# Design review: a two-helix minibinder against a Kribbella glyoxalase-family enzyme

A tryptophan in a loop is the most distinctive feature of this site. It offers a broad, flat, greasy surface, and both binder helices lean on it. The target is a catechol 2,3-dioxygenase-like lactoylglutathione lyase family enzyme from Kribbella, and the sequence used may be a single domain of it. The binder is a minibinder of 71 residues.

Target sequence: MLYVADVDASATFYRDRLGFRIGFLHGNPPFYGSVSRDGATLHLKLVHEPVFAAGVVEREGLIMAFVETPDVRELYTEYLAAEAEIVQKLTKQAWGGTDFIVRDLDGNAIAFVG

Starting design: SREQLIELLREMRRQANRMARIREKIREAIENGGSLAEIAAYLARFRIAFTQFAFYYRMLRRRLRREARDQ

The two are predicted to dock like this:
């Protein structure tokens, strides 16, 4: 579940910047929708005011979603070329996985893991 | 490796501790007449911590299944 100020803009961002496919948009204007990539689905929920106090996401290290991807290094290269906002560089974690973290239009942190 | 399993357990513990702390914040907000928006924000943070916990749990299970297979 991702909280967004504009479902249309968010869905377009995920489609055009991050290579997701829009699954559905509900409402006119939309207040809920989904985007999917590599078997992962993210849900977008309209909020009219920020859900979290300023700085909480960064301070608490909140990760809103984990997207497992078969080739995380190739995806990282793709997102660098697309100028996505990388807030954690591609890293081999002590638990054995490799991930990077992207921030979306609304400040949601999404981890892509391989 | 056994070290990776231990690290996954550590990540799970970190999220469990977050959930416990947030649960107390929810209880306090309810008892002190906190706004619905404040309570909803804590519930959203709780769900995020649970999602992170569940992710590390899935990774732990996957690695344990792989090691059992290699026996």
């Amino acid at each position: 579940m991702l909280y967004v100020a504009d479902v249309d803009a968010s869905a377009t961002f995920y489609r055009d910047r991050l290579g997701f496919r829009i699954g559905f948009l509900h409402g006119n204007p939309p207040f809920y929708g989904s985007v999917s990539r590599d078997g992962a689905t993210l849900h977008l929920k309209l909020v009219h005011e920020p859900v979290f106090a300023a700085g909480v996401v960064e301070r608490e290290g909140l990760i809103m979603a984990f997207v497992e991807t078969p080739d995380v290094r190739e995806l990282y290269t793709e997102y660098l070329a697309a100028e996505a906002e990388i807030v954690q560089k591609l890293t081999k974690q002590a638990w054995g996985g490799t991930d990077f973290i992207v921030r979306d239009l609304d400040g949601n942190a999404i981890a892509f893991v391989g | 490796s056994r070290e990776q399993l231990i690290e996954l357990l550590r990540e799970m513990r970190r999220q469990a501790n977050r959930m416990a702390r947030i649960r107390e914040k929810i209880r306090e907000a309810i008892e002190n007449g906190g706004s619905l928006a404040e309570i909803a924000a804590y519930l959203a943070r709780f769900r995020i911590a649970f999602t992170q916990f569940a992710f590390y749990y899935r990774m732990l299970r996957r690695r344990l299944r792989r090691e059992a297979r290699d026996q």

The tryptophan is target Trp95. Around it lie target Phe66 and Val113, both on strands, and the acidic Glu68, also on a strand. Further along, a helix carries target Val56, Arg59 and Glu60, and loops present Phe52, Leu62 and Met64. In the starting design, helix 1 of the binder touched Trp95 through Gln4, Glu7 and Leu8, and reached Glu60 through Arg18 and Arg21. Helix 2 ran from Phe52 to Trp95, with Arg58 and Arg62 forming salt bridges to Glu68.

All structures here are models, and a structure prediction model, not a laboratory experiment, judged every change in binding. Each trial edited the template, meaning the best design up to that point.

## Trial 1: F55D/R63M

Both edits fell on helix 2. Phe55 lay against target Phe66, Trp95 and Val113, while Arg63 rested on target Gly96. The first edit put an acid in place of an aromatic ring, and the second exchanged a charged side chain for a greasy one.

The pair was strongly disfavored by the calculation, and the template stayed as it was. Neither new residue was placed with confidence, so no new contacts can be described. A likely reason is that a charged aspartate suits a greasy pocket poorly, though the two edits were not separated.

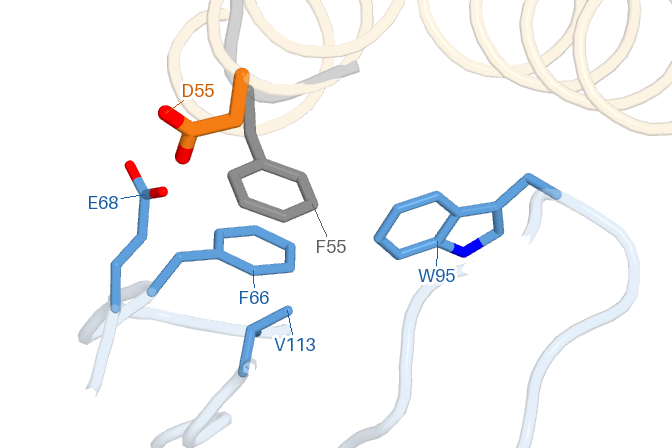
Close-up of F55D laid onto the earlier design's pose, with the old side chain gray, the new one orange and target Phe66, Glu68, Trp95 and Val113 blue. Dashes in these pictures mark polar contacts in a single prediction; the description keeps to bonds found in a majority of the models.

## Trial 2: L8V/R18K

These edits sat on helix 1. Leu8 touched target Trp95, and Arg18 hydrogen-bonded to the backbone of target Glu60. Valine is a smaller greasy residue than leucine, and lysine keeps arginine's positive charge but has a different end group.

The double variant was predicted to bind more weakly, and the template was kept. Val8 still met Trp95, but Lys18 made only marginal contact with Glu60, even as the binder's Arg45 gained a packing contact there. The lost hydrogen bond may account for the drop, although the smaller residue at position 8 could have contributed.

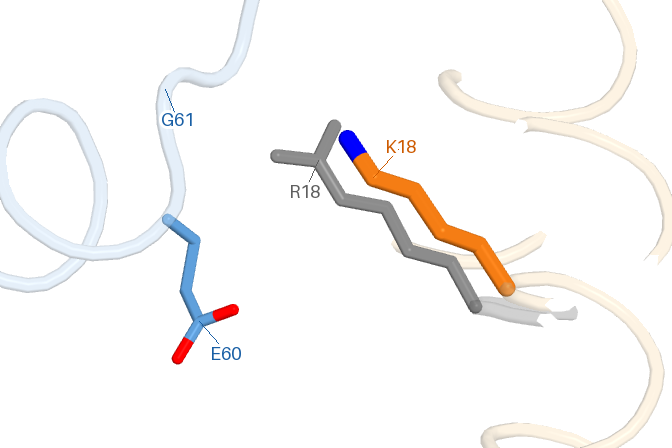
Close-up of R18K beside target Glu60 and Gly61.

## Trial 3: L8H/F55L

This trial changed one residue on each helix, and both originals touched target Trp95. Leu8 did so from helix 1. Phe55, on helix 2, also covered target Phe66 and Val113. Histidine brought polarity to position 8, while leucine kept position 55 greasy but removed its ring.

Computed binding went down sharply, leaving the template in place. The model gave no reliable placement for either new side chain. Both edits weakened greasy contact around the tryptophan, which may be the cause, but their shares cannot be told apart.

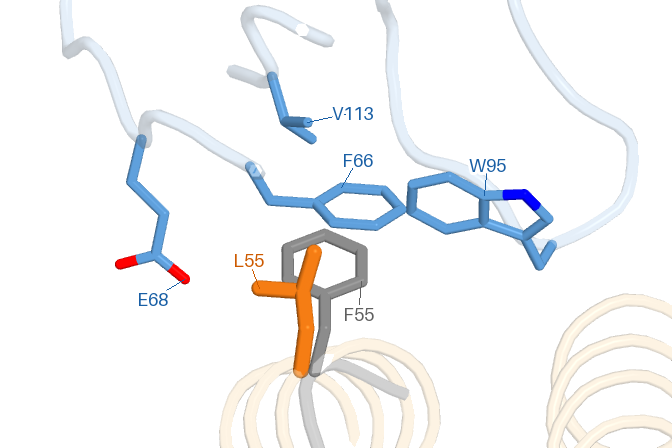
Close-up of F55L with target Phe66, Glu68, Trp95 and Val113.

## Trial 4: A41E/A49F

Two small alanines on helix 2 were enlarged. Ala41 only grazed target Val51 and Phe52, and Ala49 had no steady contact with the target. Glutamate added length and charge at the first position, and phenylalanine added a large aromatic ring at the second.

Predicted affinity increased, and A41E/A49F became the template. Glu41 now lay against Phe52 and Phe49 against target Leu62, while the binder's Ala44 lost its contact with target Tyr3. The gain probably reflects larger side chains covering surface that alanine left open, but the trial does not show which edit mattered more.

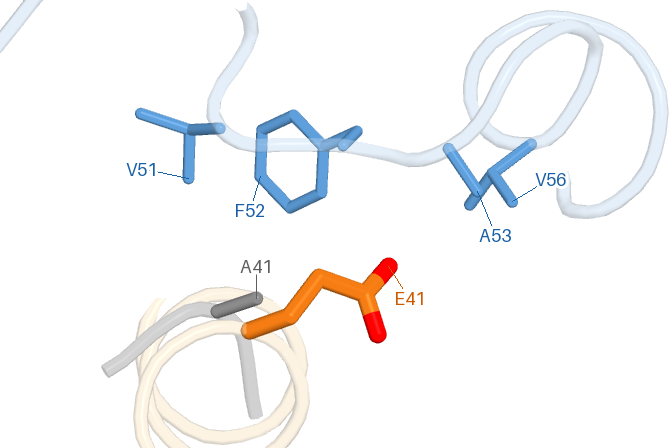
Close-up of A41E with target Val51, Phe52, Ala53 and Val56.

## Trial 5: F49Y

The edit added a hydroxyl group to the new ring at position 49, which packed against target Leu62.

Computed binding was practically unchanged, so the template stayed. Tyr49 kept the contact with Leu62, while Arg45 of the binder lost its packing on target Val56. The shared aromatic ring may be what counts here, with the hydroxyl adding little.

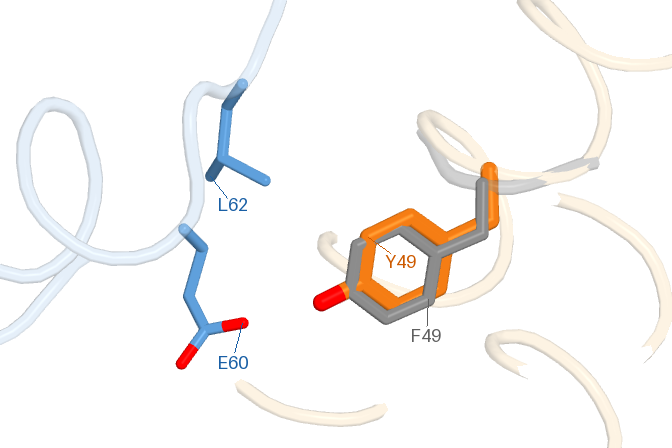
Close-up of F49Y near target Glu60 and Leu62.

## Trial 6: I48V

Ile48, in the middle of helix 2, packed on target Leu62 and Met64. Valine is also greasy and branched, but one carbon smaller.

The edit was favored by the calculation, and I48V joined the template. Val48 touched the same two target residues. Arg45 of the binder now sat close to target Arg59, a pairing of like charges that would not by itself explain a gain. A slightly smaller side chain may simply fit better here, but the contacts do not prove it.

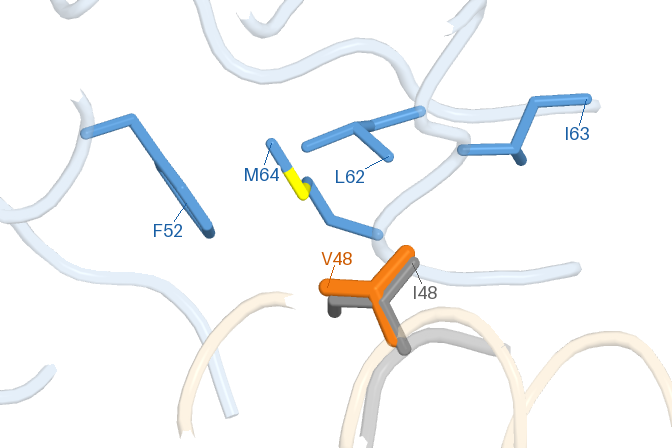
Close-up of I48V with target Phe52, Leu62, Ile63 and Met64.

## Trial 7: E7A/R45I

Glu7 on helix 1 packed on target Ala94 and Trp95. Arg45 on helix 2 had mixed surroundings: it packed on target Phe52 and Val56, formed a salt bridge with target Glu60, and sat near the like charge of Arg59. The edits removed a charge from each helix.

Predicted affinity held level, and the template did not change. Ala7 kept both of its neighbors, and Ile45 packed on Phe52, Val56 and Leu62. On helix 1, Arg21 took up a salt bridge with Glu60 and Arg18 a hydrogen bond to the backbone of target Gly61. Added greasy contact and these new polar links may have offset the loss of Arg45's salt bridge.

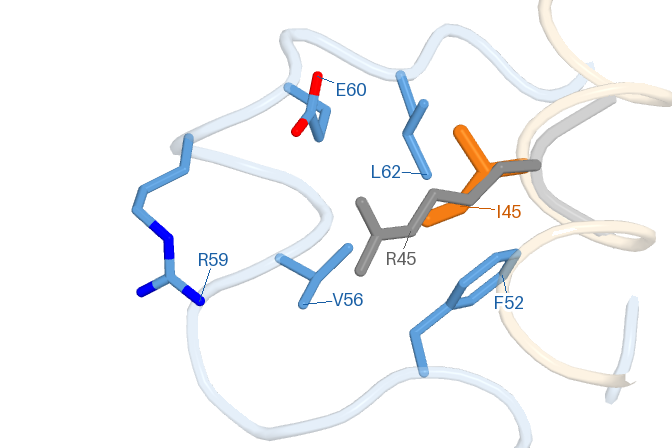
Close-up of R45I with target Phe52, Val56, Arg59, Glu60 and Leu62.

## Trial 8: L8F

Leu8 on helix 1 rested on target Trp95, and the edit placed a larger, aromatic side chain there.

The variant was predicted to bind more weakly, so the template stood. Phe8 still touched Trp95, yet the salt bridge between the binder's Arg58 and target Glu68 disappeared. The extra bulk may have disturbed the fit between the helices and the target, which is only a tentative reading.

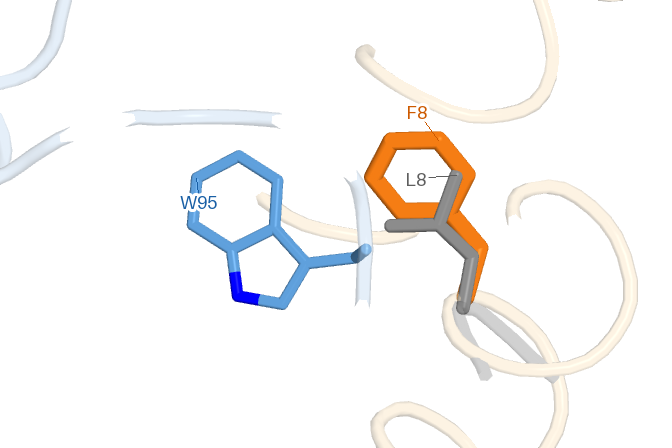
Close-up of L8F against target Trp95.

## Trial 9: F55M

Here Phe55 was edited alone. It covered target Phe66, Trp95 and Val113, and methionine offered a greasy but flexible chain with no ring.

Computed binding went down, and the template was retained. Met55 reached only Phe66. Elsewhere on the binder, Met59 gained contact with target Glu68, Val48 lost Met64, and Gln52 lost its hydrogen bond to the backbone of target Ile63. Greasiness alone seems not to replace the ring, which touched three target residues at once.

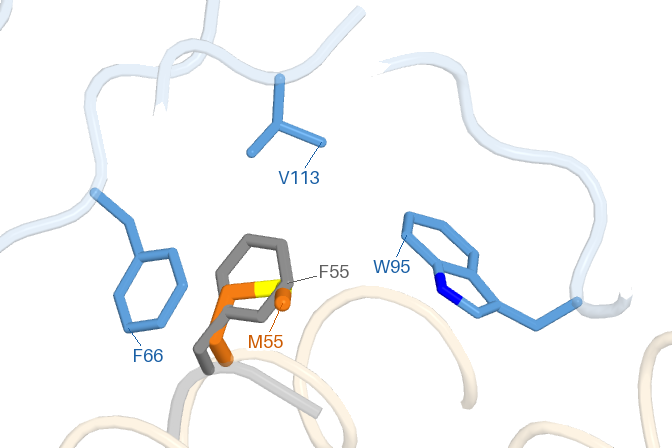
Close-up of F55M with target Phe66, Trp95 and Val113.

## Trial 10: A44E/R45I

Two neighbors on helix 2 were edited. Ala44 touched target Phe52. Arg45 packed on Phe52 and Val56, bridged to Glu60 and lay near Arg59. One edit added a negative charge while the other removed a positive one.

The calculation found no real difference, and the template remained. Glu44 hydrogen-bonded to target Tyr3 and packed on Tyr3, Val51 and Phe52, while Ile45 packed on Phe52, Val56 and Leu62. Arg18 and Arg21 of the binder again picked up polar links, to the Gly61 backbone and to Glu60. As before, gains and losses may have balanced.

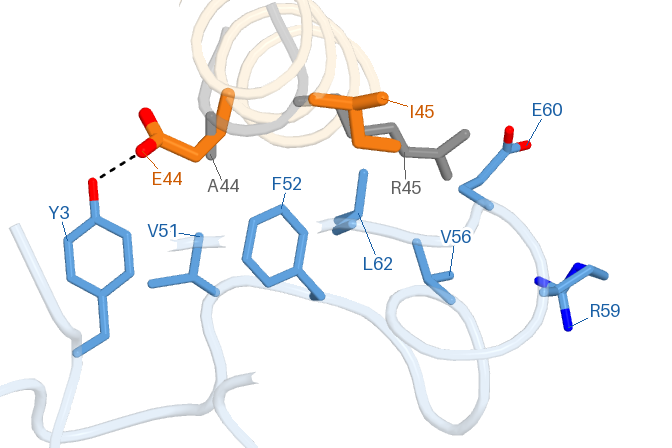
Close-up of A44E and R45I with target Tyr3, Val51, Phe52, Val56, Arg59, Glu60 and Leu62.

## Trial 11: A44E

This trial made the glutamate edit by itself, at a position where alanine touched only target Phe52.

Predicted affinity was about the same, and the template was not replaced. Glu44 again hydrogen-bonded to Tyr3 and packed on Tyr3, Val51 and Phe52. Val48 gained contact with Phe52, and Arg45 was no longer close to Arg59. The contacts do not explain why these apparent improvements brought no gain.

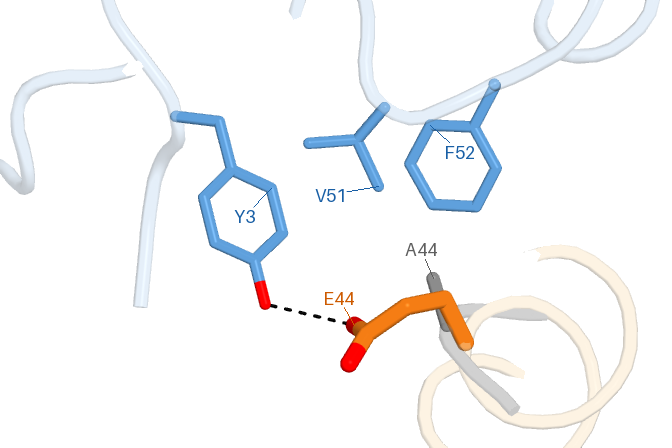
Close-up of A44E with target Tyr3, Val51 and Phe52.

## Trial 12: E7K/F55Q

On helix 1, Glu7 packed on target Ala94 and Trp95, and the edit reversed its charge. On helix 2, Phe55 lay across target Phe66, Trp95 and Val113, and glutamine made that position polar.

The pair was disfavored by the calculation, and the template was kept. Lys7 held on to both of its neighbors. Gln55 touched Phe66 and hydrogen-bonded to target Glu68, but no longer met Trp95 or Val113. Met59 gained Val113, and Arg58 lost its salt bridge with Glu68. A new hydrogen bond probably did not repay the lost aromatic contact, though E7K may also have played a part.

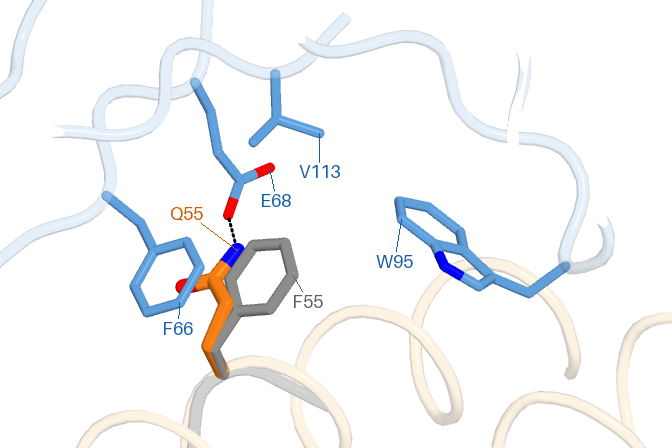
Close-up of F55Q with target Phe66, Glu68, Trp95 and Val113.

## Trial 13: R45I/F50H

Arg45 had the same mixed surroundings as before: target Phe52, Val56, Glu60 and Arg59. Phe50, also on helix 2, had no steady contact with the target, and histidine made it more polar.

Computed binding barely moved, and the template carried on. Ile45 packed on Phe52, Val56 and Leu62, while His50 remained without a steady contact. Greasy packing may again have made up for the lost salt bridge.

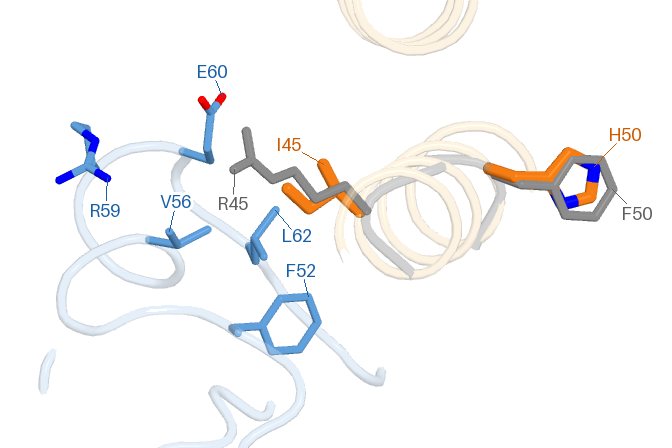
Close-up of R45I with target Phe52, Val56, Arg59, Glu60 and Leu62.

## Trial 14: E7A/M12V

Both edits were on helix 1. Glu7 packed on target Ala94 and Trp95, and Met12 had no steady target contact. Alanine removed the charge at position 7, and valine put a smaller, branched side chain at position 12.

The double variant was predicted to bind more tightly, and E7A/M12V entered the template. Ala7 kept both contacts, Val12 still made none, and Arg18 added a salt bridge with target Glu60. That new charge pairing may have helped, but the credit cannot be divided between the edits.

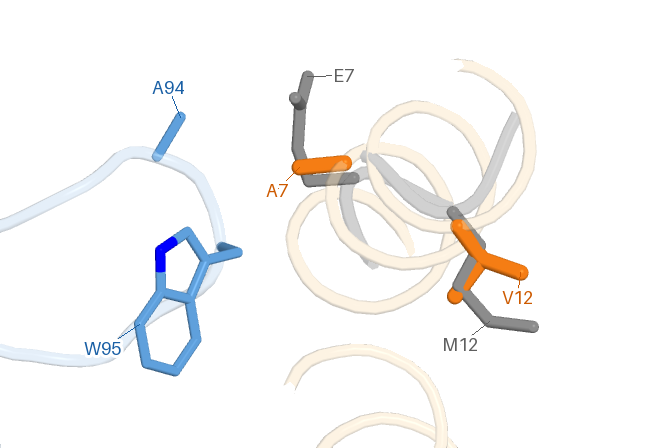
Close-up of E7A and M12V with target Ala94 and Trp95.

## Trial 15: F55L/Y56F

Phe55 covered target Phe66, Trp95 and Val113, and its neighbor Tyr56 also packed on Trp95. Leucine removed the ring at 55, while phenylalanine kept the ring at 56 but dropped its hydroxyl.

Predicted affinity decreased by a large margin, and the template was unchanged. Leu55 met Phe66 and Glu68 only, while Phe56 stayed on Trp95. The binder also lost the Arg18 salt bridge with Glu60 and Gln52's contacts with Ile63, including the backbone hydrogen bond. Losing the ring at 55 is a likely contributor, but Y56F cannot be excluded.

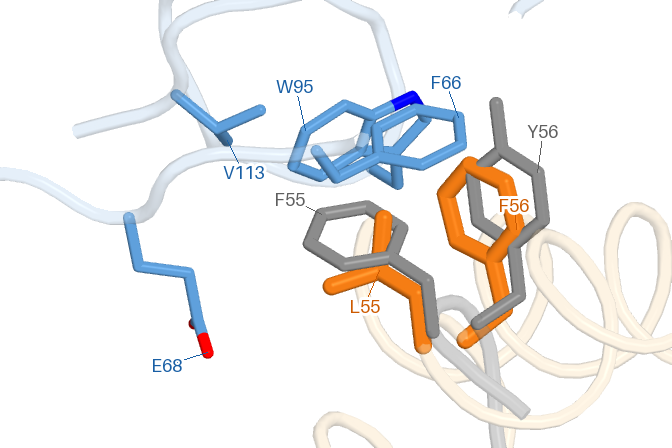
Close-up of F55L and Y56F with target Phe66, Glu68, Trp95 and Val113.

## Trial 16: R45I

Now the isoleucine edit stood alone. Arg45 packed on target Phe52 and Val56, bridged to Glu60 and sat near Arg59.

The edit was neither favored nor disfavored to any clear degree, and the template stayed. Ile45 packed on Phe52, Val56 and Leu62, but Arg18 lost its salt bridge with Glu60. The added greasy contact may have paid for the lost charge pairing.

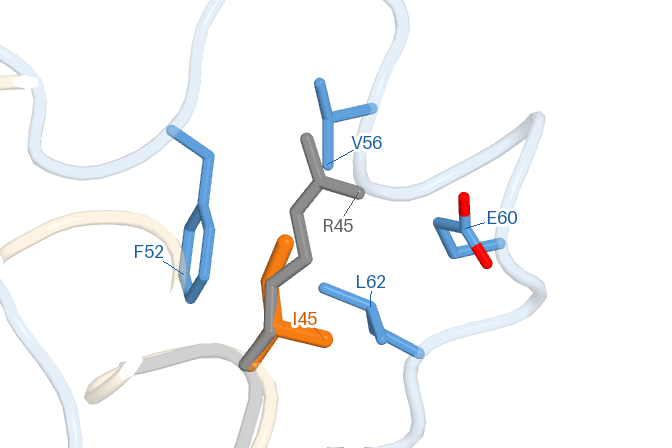
Close-up of R45I with target Phe52, Val56, Glu60 and Leu62.

## Trial 17: A40H/L64V

Neither Ala40 nor Leu64, both on helix 2, had a steady contact with the target. Histidine enlarged the first, and valine trimmed the second.

Computed binding was level with the template, which was kept. His40 packed on target Val51, and Val64 touched nothing steadily. One added contact at the edge of the site may be worth little.

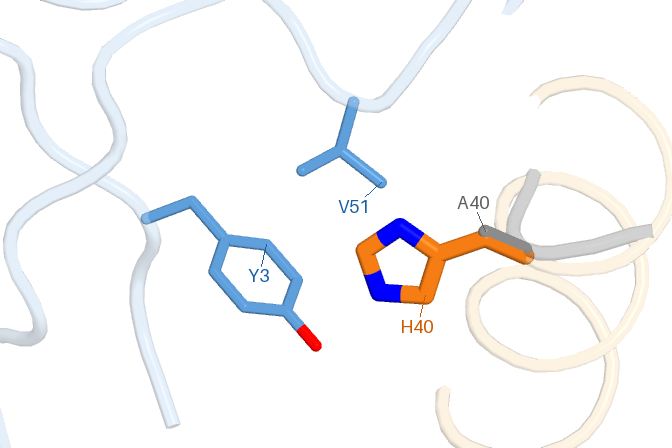
Close-up of A40H near target Tyr3 and Val51.

## Trial 18: I30V/R45I

Ile30, on helix 1, had no steady target contact, and valine shortened it slightly. Arg45 kept its contacts with target Phe52, Val56 and Glu60, close to Arg59.

Predicted affinity was much the same, so the template stood. Val30 made no steady contact, and Ile45 packed on Phe52, Val56 and Leu62. The salt bridge to Glu60 passed from Arg18 to Arg21, which may have helped keep the balance.

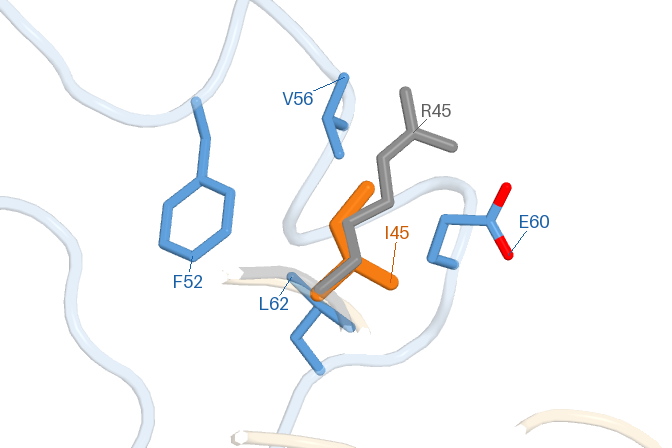
Close-up of R45I with target Phe52, Val56, Glu60 and Leu62.

## The final design

The best design overall was the template set in trial 14, carrying E7A, M12V, A41E, I48V and A49F. It was predicted to bind far more tightly than the starting design, with a confidently modelled interface.

Final design: SREQLIALLREVRRQANRMARIREKIREAIENGGSLAEIAEYLARFRVFFTQFAFYYRMLRRRLRREARDQ

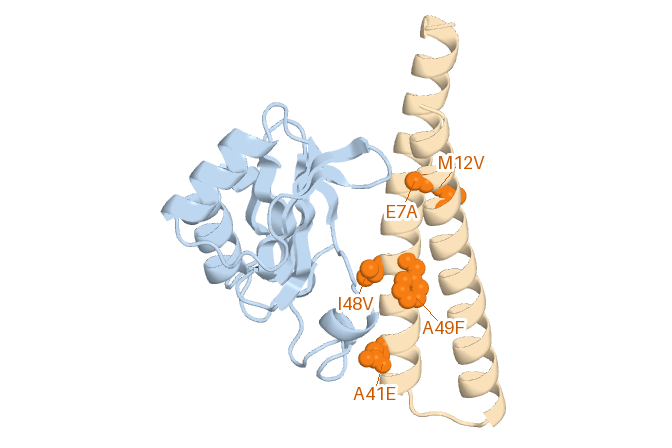
The whole final complex, with the target pale blue, the binder pale orange and the side chains that differ from the start shown as orange spheres.

## What this target wants from a binder

The predictions favor, above all, an aromatic ring at position 55, set against target Phe66, Trp95 and Val113. Every replacement tried there lowered predicted affinity, including methionine on its own, so greasy bulk without a ring is best avoided, as are polar or acidic side chains. At position 8, leucine against Trp95 is the favored choice. Phenylalanine alone did worse, and valine and histidine appeared only in weaker pairs.

Position 49 suits an aromatic ring over target Leu62, and phenylalanine and tyrosine were predicted to be equivalent. Its original gain was shared with glutamate at 41, which in the final model also hydrogen-bonds to the backbone of target Ala53. Valine at 48 was favored over isoleucine in a direct comparison. Alanine at 7 is compatible with Trp95, but its gain came together with valine at 12.

Target Glu60 calls for positive charge. Arginine at 18 is the safer choice, since lysine appeared only in a weaker pair. Position 45 is tolerant: arginine and isoleucine scored alike in every setting, so redesign there promises little. Glutamate at 44 likewise added contacts without predicted benefit. Arg58 and Arg62 pair with target Glu68, and Gln52 with the backbone of Ile63. None of these three was edited, so keeping them is a cautious default, not a tested rule.